Biochemist: The target is 2-C-methyl-D-erythritol 2,4-cyclodiphosphate synthase from Brachyspira hyodysenteriae.

Target sequence: MRIGYGYDSHAFAENRKLILSGIEIPYELGLKGHSDADAVIHALIDSILGALALGDIGSHFPDNDSKYKGISSIVLLEKTVSIMEEKNYEISNTDITIILEKPKLRNYIDTMRENLSKILKTDIENVSIKAKTNEKMDSIGRGEGIAVHCVSLLKKTK

Starting minibinder: NSRDRRLQRASMRLIKRYHRLAKRLVKSGTKRQLRRLVRQARRAQKRAKKLKMGKGSILAANVMNMAQDRIEEKEREGGGDDDDQ

A model of the two together, with the target as the first chain:
């Protein structure tokens, strides 16, 4: 078995959609970034690549490559799953913590878990997502952005 | 098929009606009315998921958030107009 960890953070910005785990969450702000800024998927990709000791999302999907401009983070995750499968690994479980003051995510959690479990080709029981505030501390606590932590455990398929 | 599409349209109309109600109750509703709306929207979300209505499920979740946020706000205000029981 192999363990990987991913971290990603994004500032909030006006005139952006808030996309988390491939789901558009209704909110007045979205996340600033080159792609759709899906910080959950980005941290998840890094955790998988990290578990395989293959570097990070930026080394596999460079921001300066026009092939990836405007691409959905779901597509990047699908490519990452293919890499994992080529290495004869699959998800054992993954655990995700999203730190943000607003919006409350509690009513979207199960939909997010369903979406990610389909892409990861694993049971929803193997995908855990938790949302927490930063207790109004620092920039995240002031509502200026979000952070995501992800730990993934991979198991060998053969 | 036409029956599944009919059910989806009816479910979406109901969820949209709850969204309009949420907008009104956030301004002038009691905690009791808001809690009832949360339960109604939760049931509508479950149905939307069974009917594979992604946008409907998200809208129902938004209705629940609006109502729950307002309930929490009222609880911080010391329960002003409280007829929850």
């Amino acid at each position: 078995m192999r363990i990987g960890y991913g971290y990603d953070s994004h500032a909030f910005a006006e005139n952006r959609k808030l996309i988390l785990s491939g789901i558009e969450i209704p909110y007045e702000l979205g996340l600033k970034g080159h792609s759709d800024a899906d910080a959950v998927i980005h941290a998840l990709i890094d955790s998988i690549l990290g578990a395989l000791a293959l570097g990070d999302i930026g080394s596999h999907f460079p921001d300066n490559d026009s092939k990836y401009k405007g691409i959905s983070s779901i597509v990047l995750l699908e490519k990452t799953v293919s890499i994992m499968e080529e290495k004869n690994y699959e998800i054992s479980n993954t655990d995700i913590t999203i730190i943000l003051e607003k919006p409350k995510l509690r009513n979207y959690i199960d939909t997010m878990r369903e979406n990610l479990s389909k892409i990861l080709k694993t049971d929803i029981e193997n995908v855990s997502i938790k949302a927490k505030t930063n207790e109004k501390m620092d920039s995240i606590g002031r509502g200026e952005g979000i952070a995501v932590h992800c730990v993934s455990l991979l198991k060998k398929t053969k | 098929n036409s029956r599944d599409r009919r059910l989806q349209r009816a479910s979406m109309r109901l969820i949209k009606r709850y969204h309009r109600l949420a907008k009104r109750l956030v301004k002038s509703g009691t905690k009791r009315q808001l809690r009832r709306l949360v339960r109604q929207a939760r049931r509508a979300q479950k149905r939307a998921k069974k009917l594979k209505m992604g946008k409907g499920s998200i809208l129902a979740a938004n209705v629940m958030n609006m109502a729950q946020d307002r309930i929490e706000e009222k609880e911080r205000e010391g329960g002003g107009d409280d007829d929850d029981q």

All structures and binding changes here come from computational prediction, not measurement.

The first step is Asn65Glu, in the binder's third helix. How does it fare?

Structural biologist: It is strongly disfavored by the calculation. Asn65 hydrogen bonds to the target's Asn107 and Lys104 backbone, while the glutamate variant has no reliably predicted binding arrangement. An amide can both donate and accept hydrogen bonds, whereas a carboxylate only accepts, which may matter here. The starting design remains the template, the best design so far and the basis for the next substitution.

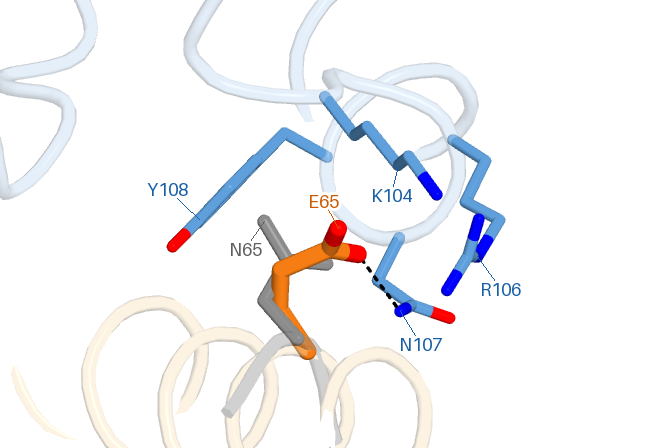
Asn65Glu, with the old side chain in gray, the new one in orange, and target residues Lys104, Arg106, Asn107 and Tyr108 in blue. The close-ups each come from a single predicted structure, whose polar contacts are dashed; only those that persist from model to model count as bonds in the text.

Biochemist: What about Asn65His at the same position?

Structural biologist: The calculation heavily disfavors that too, and the binder can no longer be placed with confidence. Histidine can donate a hydrogen bond, so that ability alone seems insufficient. The site probably depends on the size and geometry of asparagine's amide.

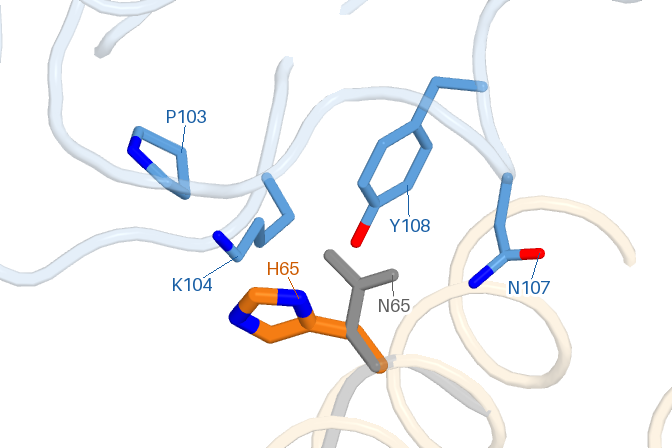
Asn65His laid onto the template's pose, with target residues Pro103, Lys104, Asn107 and Tyr108.

Biochemist: And Asp69Gln, one turn along the helix?

Structural biologist: That is disfavored. Asp69 only grazes the target's Lys104 and Arg106, yet with glutamine the predicted complex becomes uncertain. Such slight contacts explain little, though a negative charge near these basic residues may help even at a distance.

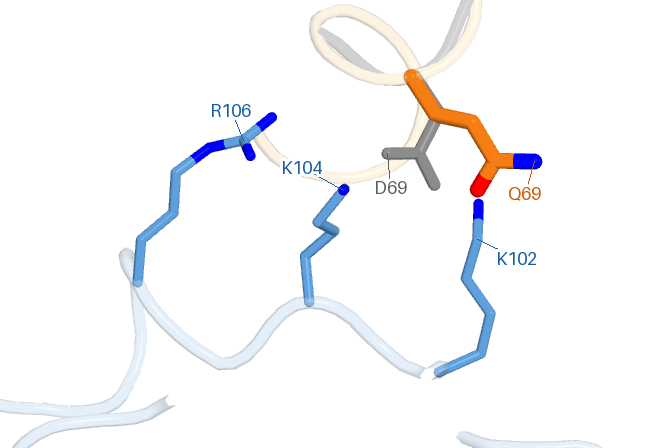
Asp69Gln overlaid on the template's pose, beside target residues Lys102, Lys104 and Arg106.

Biochemist: How does the neighboring substitution Gln68Phe do?

Structural biologist: It is disfavored by a wide margin. Gln68 lies against the target's Arg106 and hydrogen bonds to it and to Asn107. Phenylalanine brings a bulky ring that cannot make those bonds, a plausible reason why no dependable model of the complex emerges.

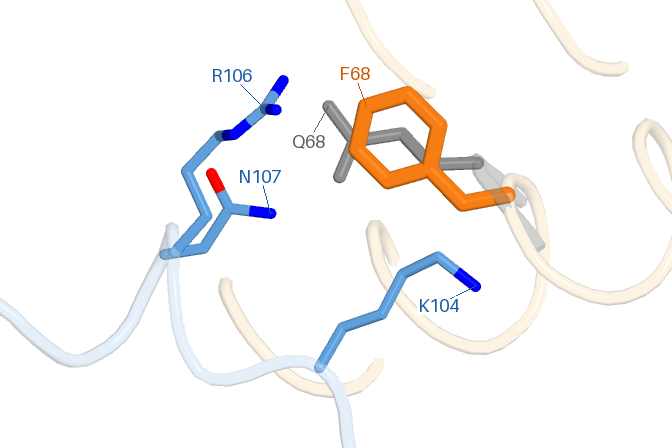
Gln68Phe with target residues Lys104, Arg106 and Asn107.

Biochemist: What happens with Lys49Thr, in the binder's second helix?

Structural biologist: The calculation is essentially indifferent. Lys49 makes only glancing contact with the target's Asp110, Thr111 and Glu114, and the shorter threonine just brushes Glu114. Elsewhere, binder Ser57 gains a hydrogen bond to target Thr111. Lysine seems to contribute little in this arrangement, but threonine offers no net advantage, so the template stands.

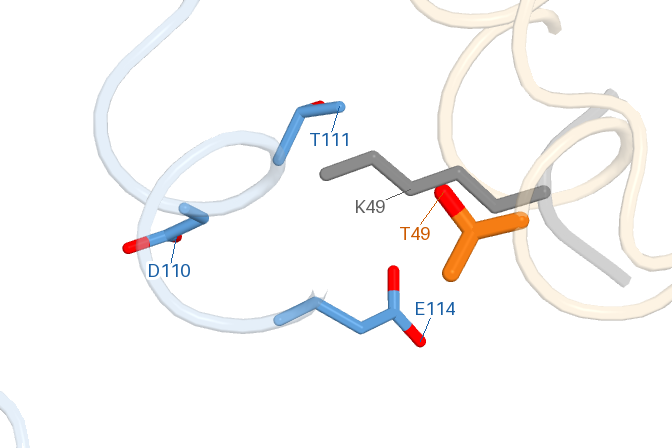
Lys49Thr beside target residues Asp110, Thr111 and Glu114.

Biochemist: Back in the third helix, what does Ile58Glu do?

Structural biologist: It is sharply disfavored. Ile58 rests against the rings of the target's Pro26 and Tyr108, a natural setting for a hydrophobic side chain. With glutamate, the binder's position is uncertain. Stripping water from a charged group to lay it against those rings is probably costly.

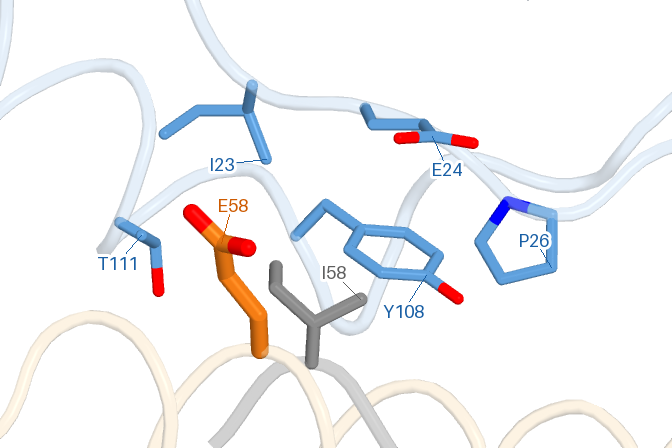
Ile58Glu among target residues Ile23, Glu24, Pro26, Tyr108 and Thr111.

Biochemist: And Gly54Gln, near the start of that helix?

Structural biologist: The calculation strongly favors it, and this variant becomes the template. Glycine has no consistent target contact, whereas glutamine reaches out to hydrogen bond with the target's Asn115. Binder Lys49 also gains a salt bridge to target Asp110, and binder Ser57 a hydrogen bond to target Thr111. Farther along, the binder's Gln68 and Glu72 lose their contacts with target Arg106. The benefit may come from the new bonds together with glutamine's greater tendency to form a helix.

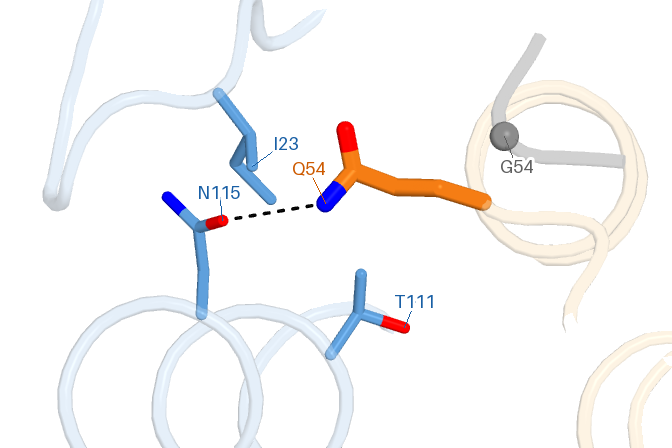
Gly54Gln with target residues Ile23, Thr111 and Asn115.

Biochemist: With Gln54 in place, how is Asn62Val received?

Structural biologist: It is strongly disfavored. Asn62 sits against the target's Pro26 and makes a backbone hydrogen bond with target Tyr108. Valine contacts both rings, but that bond disappears. The binder's Gln68 and Glu72 regain polar contacts with target Arg106, evidently without compensating. Valine branches close to the backbone and is a modest helix former, so it may disturb the local geometry that the bond needs.

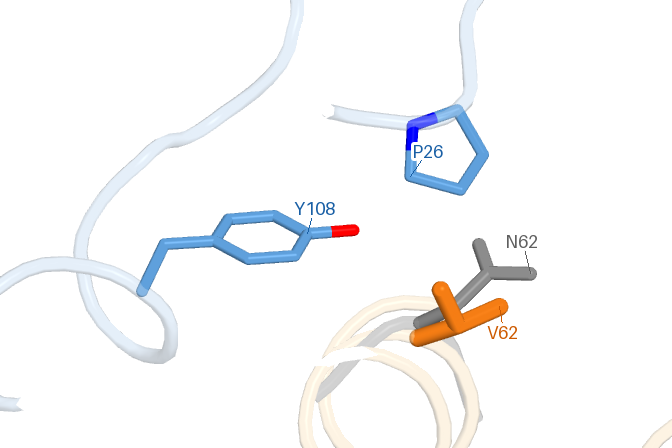
Asn62Val beside target residues Pro26 and Tyr108.

Biochemist: What about Asn62His?

Structural biologist: That one is favored, and His62 joins Gln54 in the template. Histidine preserves both the contact with target Pro26 and the backbone hydrogen bond with Tyr108. Its flat ring may fit against the proline better, although the unchanged contacts do not themselves explain the gain.

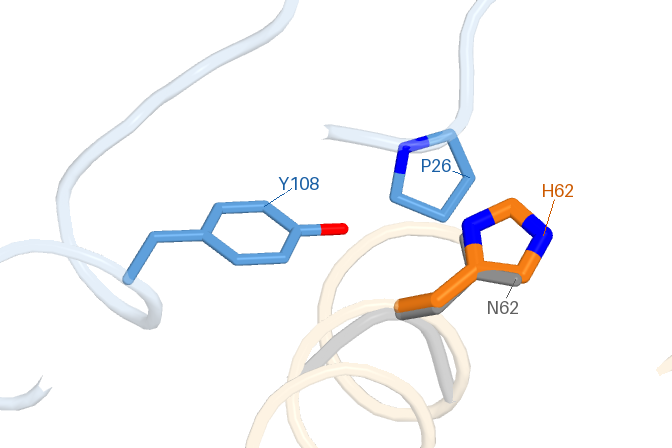
Asn62His beside target residues Pro26 and Tyr108.

Biochemist: How does Asp69Pro compare with this template?

Structural biologist: The calculation disfavors it heavily. In the current template, Asp69 forms salt bridges with the target's Lys102 and Lys104. Proline makes no lasting contact, and binder Glu72 loses its salt bridge to Lys104 as well. Besides removing the charge, proline lacks the backbone NH that a helix relies on, so it probably distorts this stretch. Both replacements tried at position 69 are consistent with a role for the acid.

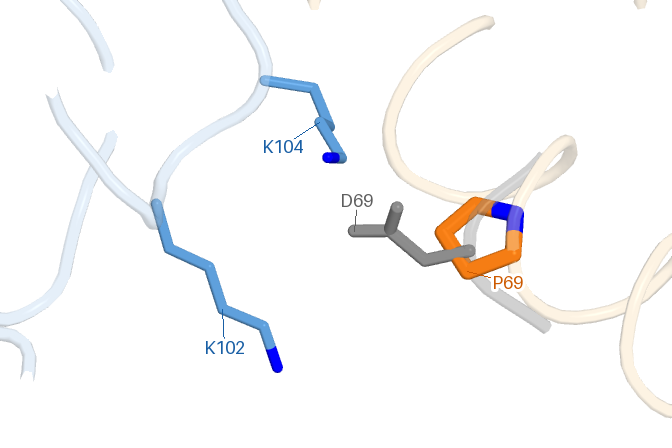
Asp69Pro with target residues Lys102 and Lys104.

Biochemist: Returning to the second helix, what does Lys49Met give?

Structural biologist: It is favored by the calculation, so Met49 is carried forward. Lysine's salt bridge to target Asp110 gives way to methionine packing against Asp110 and Glu114, while binder Ile58 loses contact with target Tyr108. Even acidic side chains have carbon stems that a flexible, nonpolar residue can lie along. That fit may be worth more than a surface salt bridge, which competes with water.

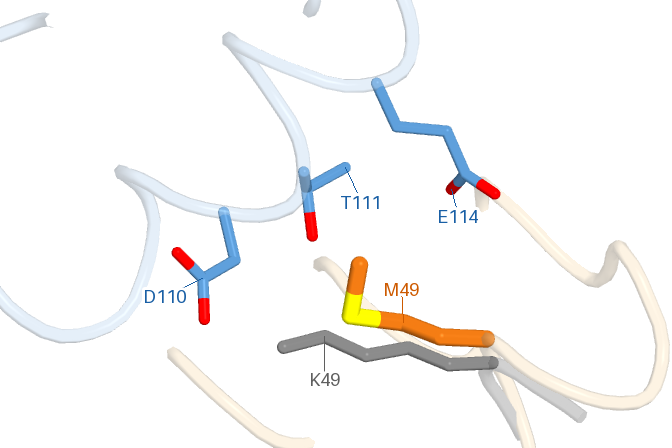
Lys49Met with target residues Asp110, Thr111 and Glu114.

Biochemist: And Ala61Leu, in the third helix?

Structural biologist: It is greatly disfavored. Alanine's methyl group nestles against the target's Asn107 and Tyr108, and the leucine variant yields no trustworthy placement. My inference is that the helix approaches the target too closely here to admit a larger side chain.

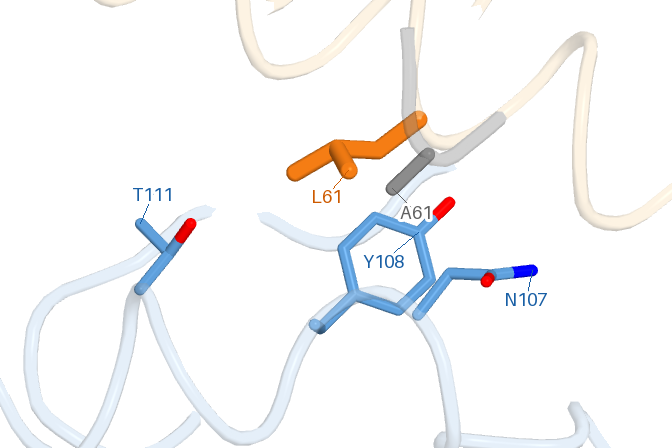
Ala61Leu near target residues Asn107, Tyr108 and Thr111.

Biochemist: What is the effect of Met49Arg?

Structural biologist: It comes out about even, so methionine stays. Arginine still lies against target Asp110 and forms salt bridges with it and Glu114. The cost of partly dehydrating those charges may offset their attraction. Both long side chains pack along the target here, which lysine and threonine scarcely do, so packing may matter more than charge.

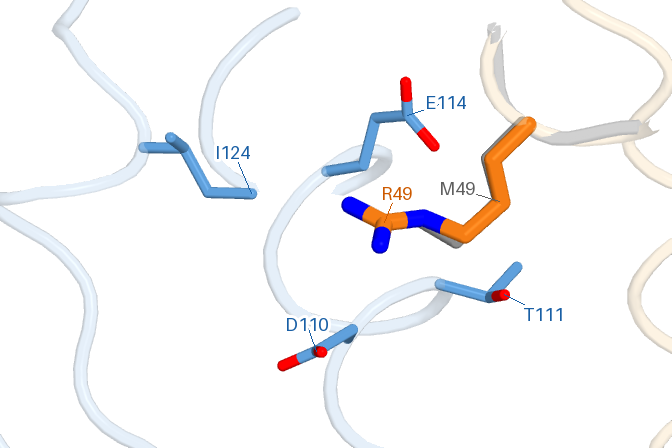
Met49Arg with target residues Asp110, Thr111, Glu114 and Ile124.

Biochemist: How about Ala61Lys?

Structural biologist: The calculation strongly disfavors it. Alanine's close fit against target Asn107 and Tyr108 gives way to an uncertain complex. Lysine is flexible and charged, leucine branched and nonpolar, so their shared result points to size as the likely problem.

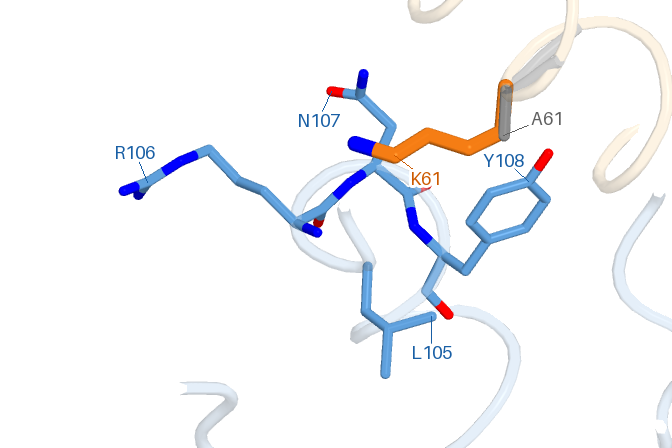
Ala61Lys laid onto the template's pose, with target residues Leu105, Arg106, Asn107 and Tyr108.

Biochemist: What does Lys52Arg do, in the loop before the binder's third helix?

Structural biologist: It is neither favored nor disfavored to any real degree, and the template keeps lysine. Lys52 only skims the target's Glu114, while arginine comes near the like-charged target Lys118. This position seems peripheral enough for any repulsion to matter little.

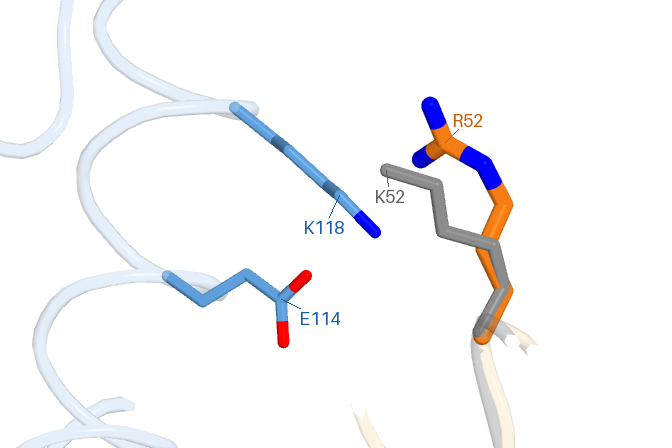
Lys52Arg near target residues Glu114 and Lys118.

Biochemist: And Ile58Tyr?

Structural biologist: That is disfavored by a large margin. In this template, Ile58 is tucked against the target's Ile23 and Pro26. With tyrosine, no binding arrangement is predicted with confidence, perhaps because the ring is too large for the space. Together with the glutamate result, this suggests a site suited to a compact hydrophobic residue.

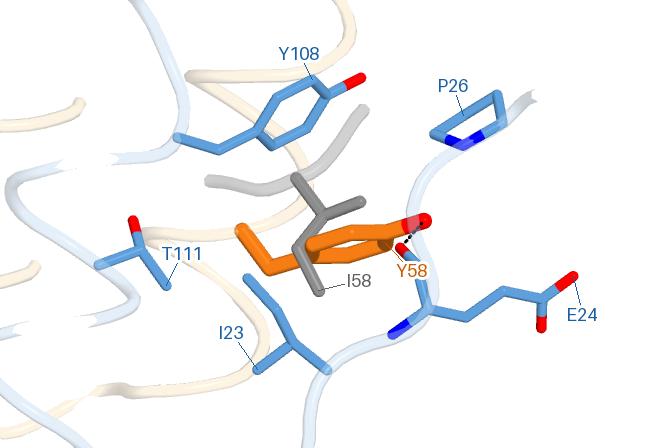
Ile58Tyr among target residues Ile23, Glu24, Pro26, Tyr108 and Thr111.

Biochemist: Which design ranks highest overall?

Structural biologist: The one carrying Gly54Gln, Asn62His and Lys49Met. The calculation strongly favors it over the start, and its interface is predicted with confidence.

Its sequence is: NSRDRRLQRASMRLIKRYHRLAKRLVKSGTKRQLRRLVRQARRAQKRAMKLKMQKGSILAAHVMNMAQDRIEEKEREGGGDDDDQ

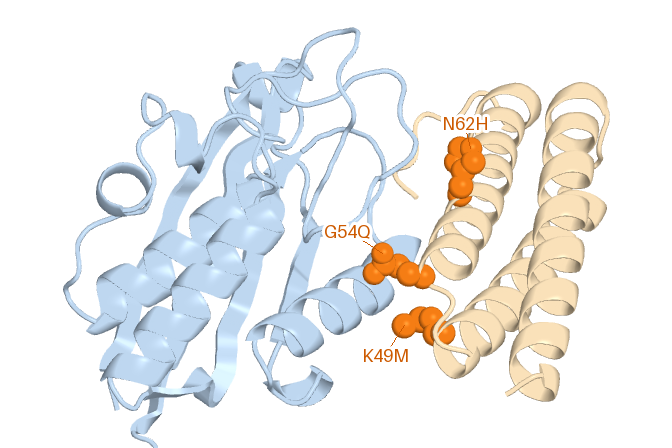
The whole final complex, with the target in pale blue, the binder in pale orange, and the side chains of Met49, Gln54 and His62 as orange spheres.

Biochemist: So what does this target want from a binder?

Structural biologist: The predictions favor a helix lying close against the target's Asn107 and Tyr108 and the loop bearing Ile23 and Pro26. At its center, they prefer a very small residue at binder position 61, a compact hydrophobic one at 58, and histidine at 62, with its backbone hydrogen bond intact. Binder Met64 also rests against target Asn107, though no step tests it.

Around that center, neutral amides are favored: binder Gln54 for target Asn115, Asn65 for the target's Lys104 backbone and Asn107, and Gln68 for Asn107. The binder's Gln45 and Ser57, never varied, add hydrogen bonds to the target's Asn107 backbone and Thr111, respectively. At one edge, the binder's acidic Asp69 and Glu72 pair with target Lys104. From the second helix, position 49 does best with a long side chain, methionine or arginine, against target Asp110 and Glu114.

The predictions argue against enlarging binder position 61, putting an acid or a large ring at 58, replacing the amides at 65 and 68, placing valine at 62, or giving up the acid at 69, especially for proline.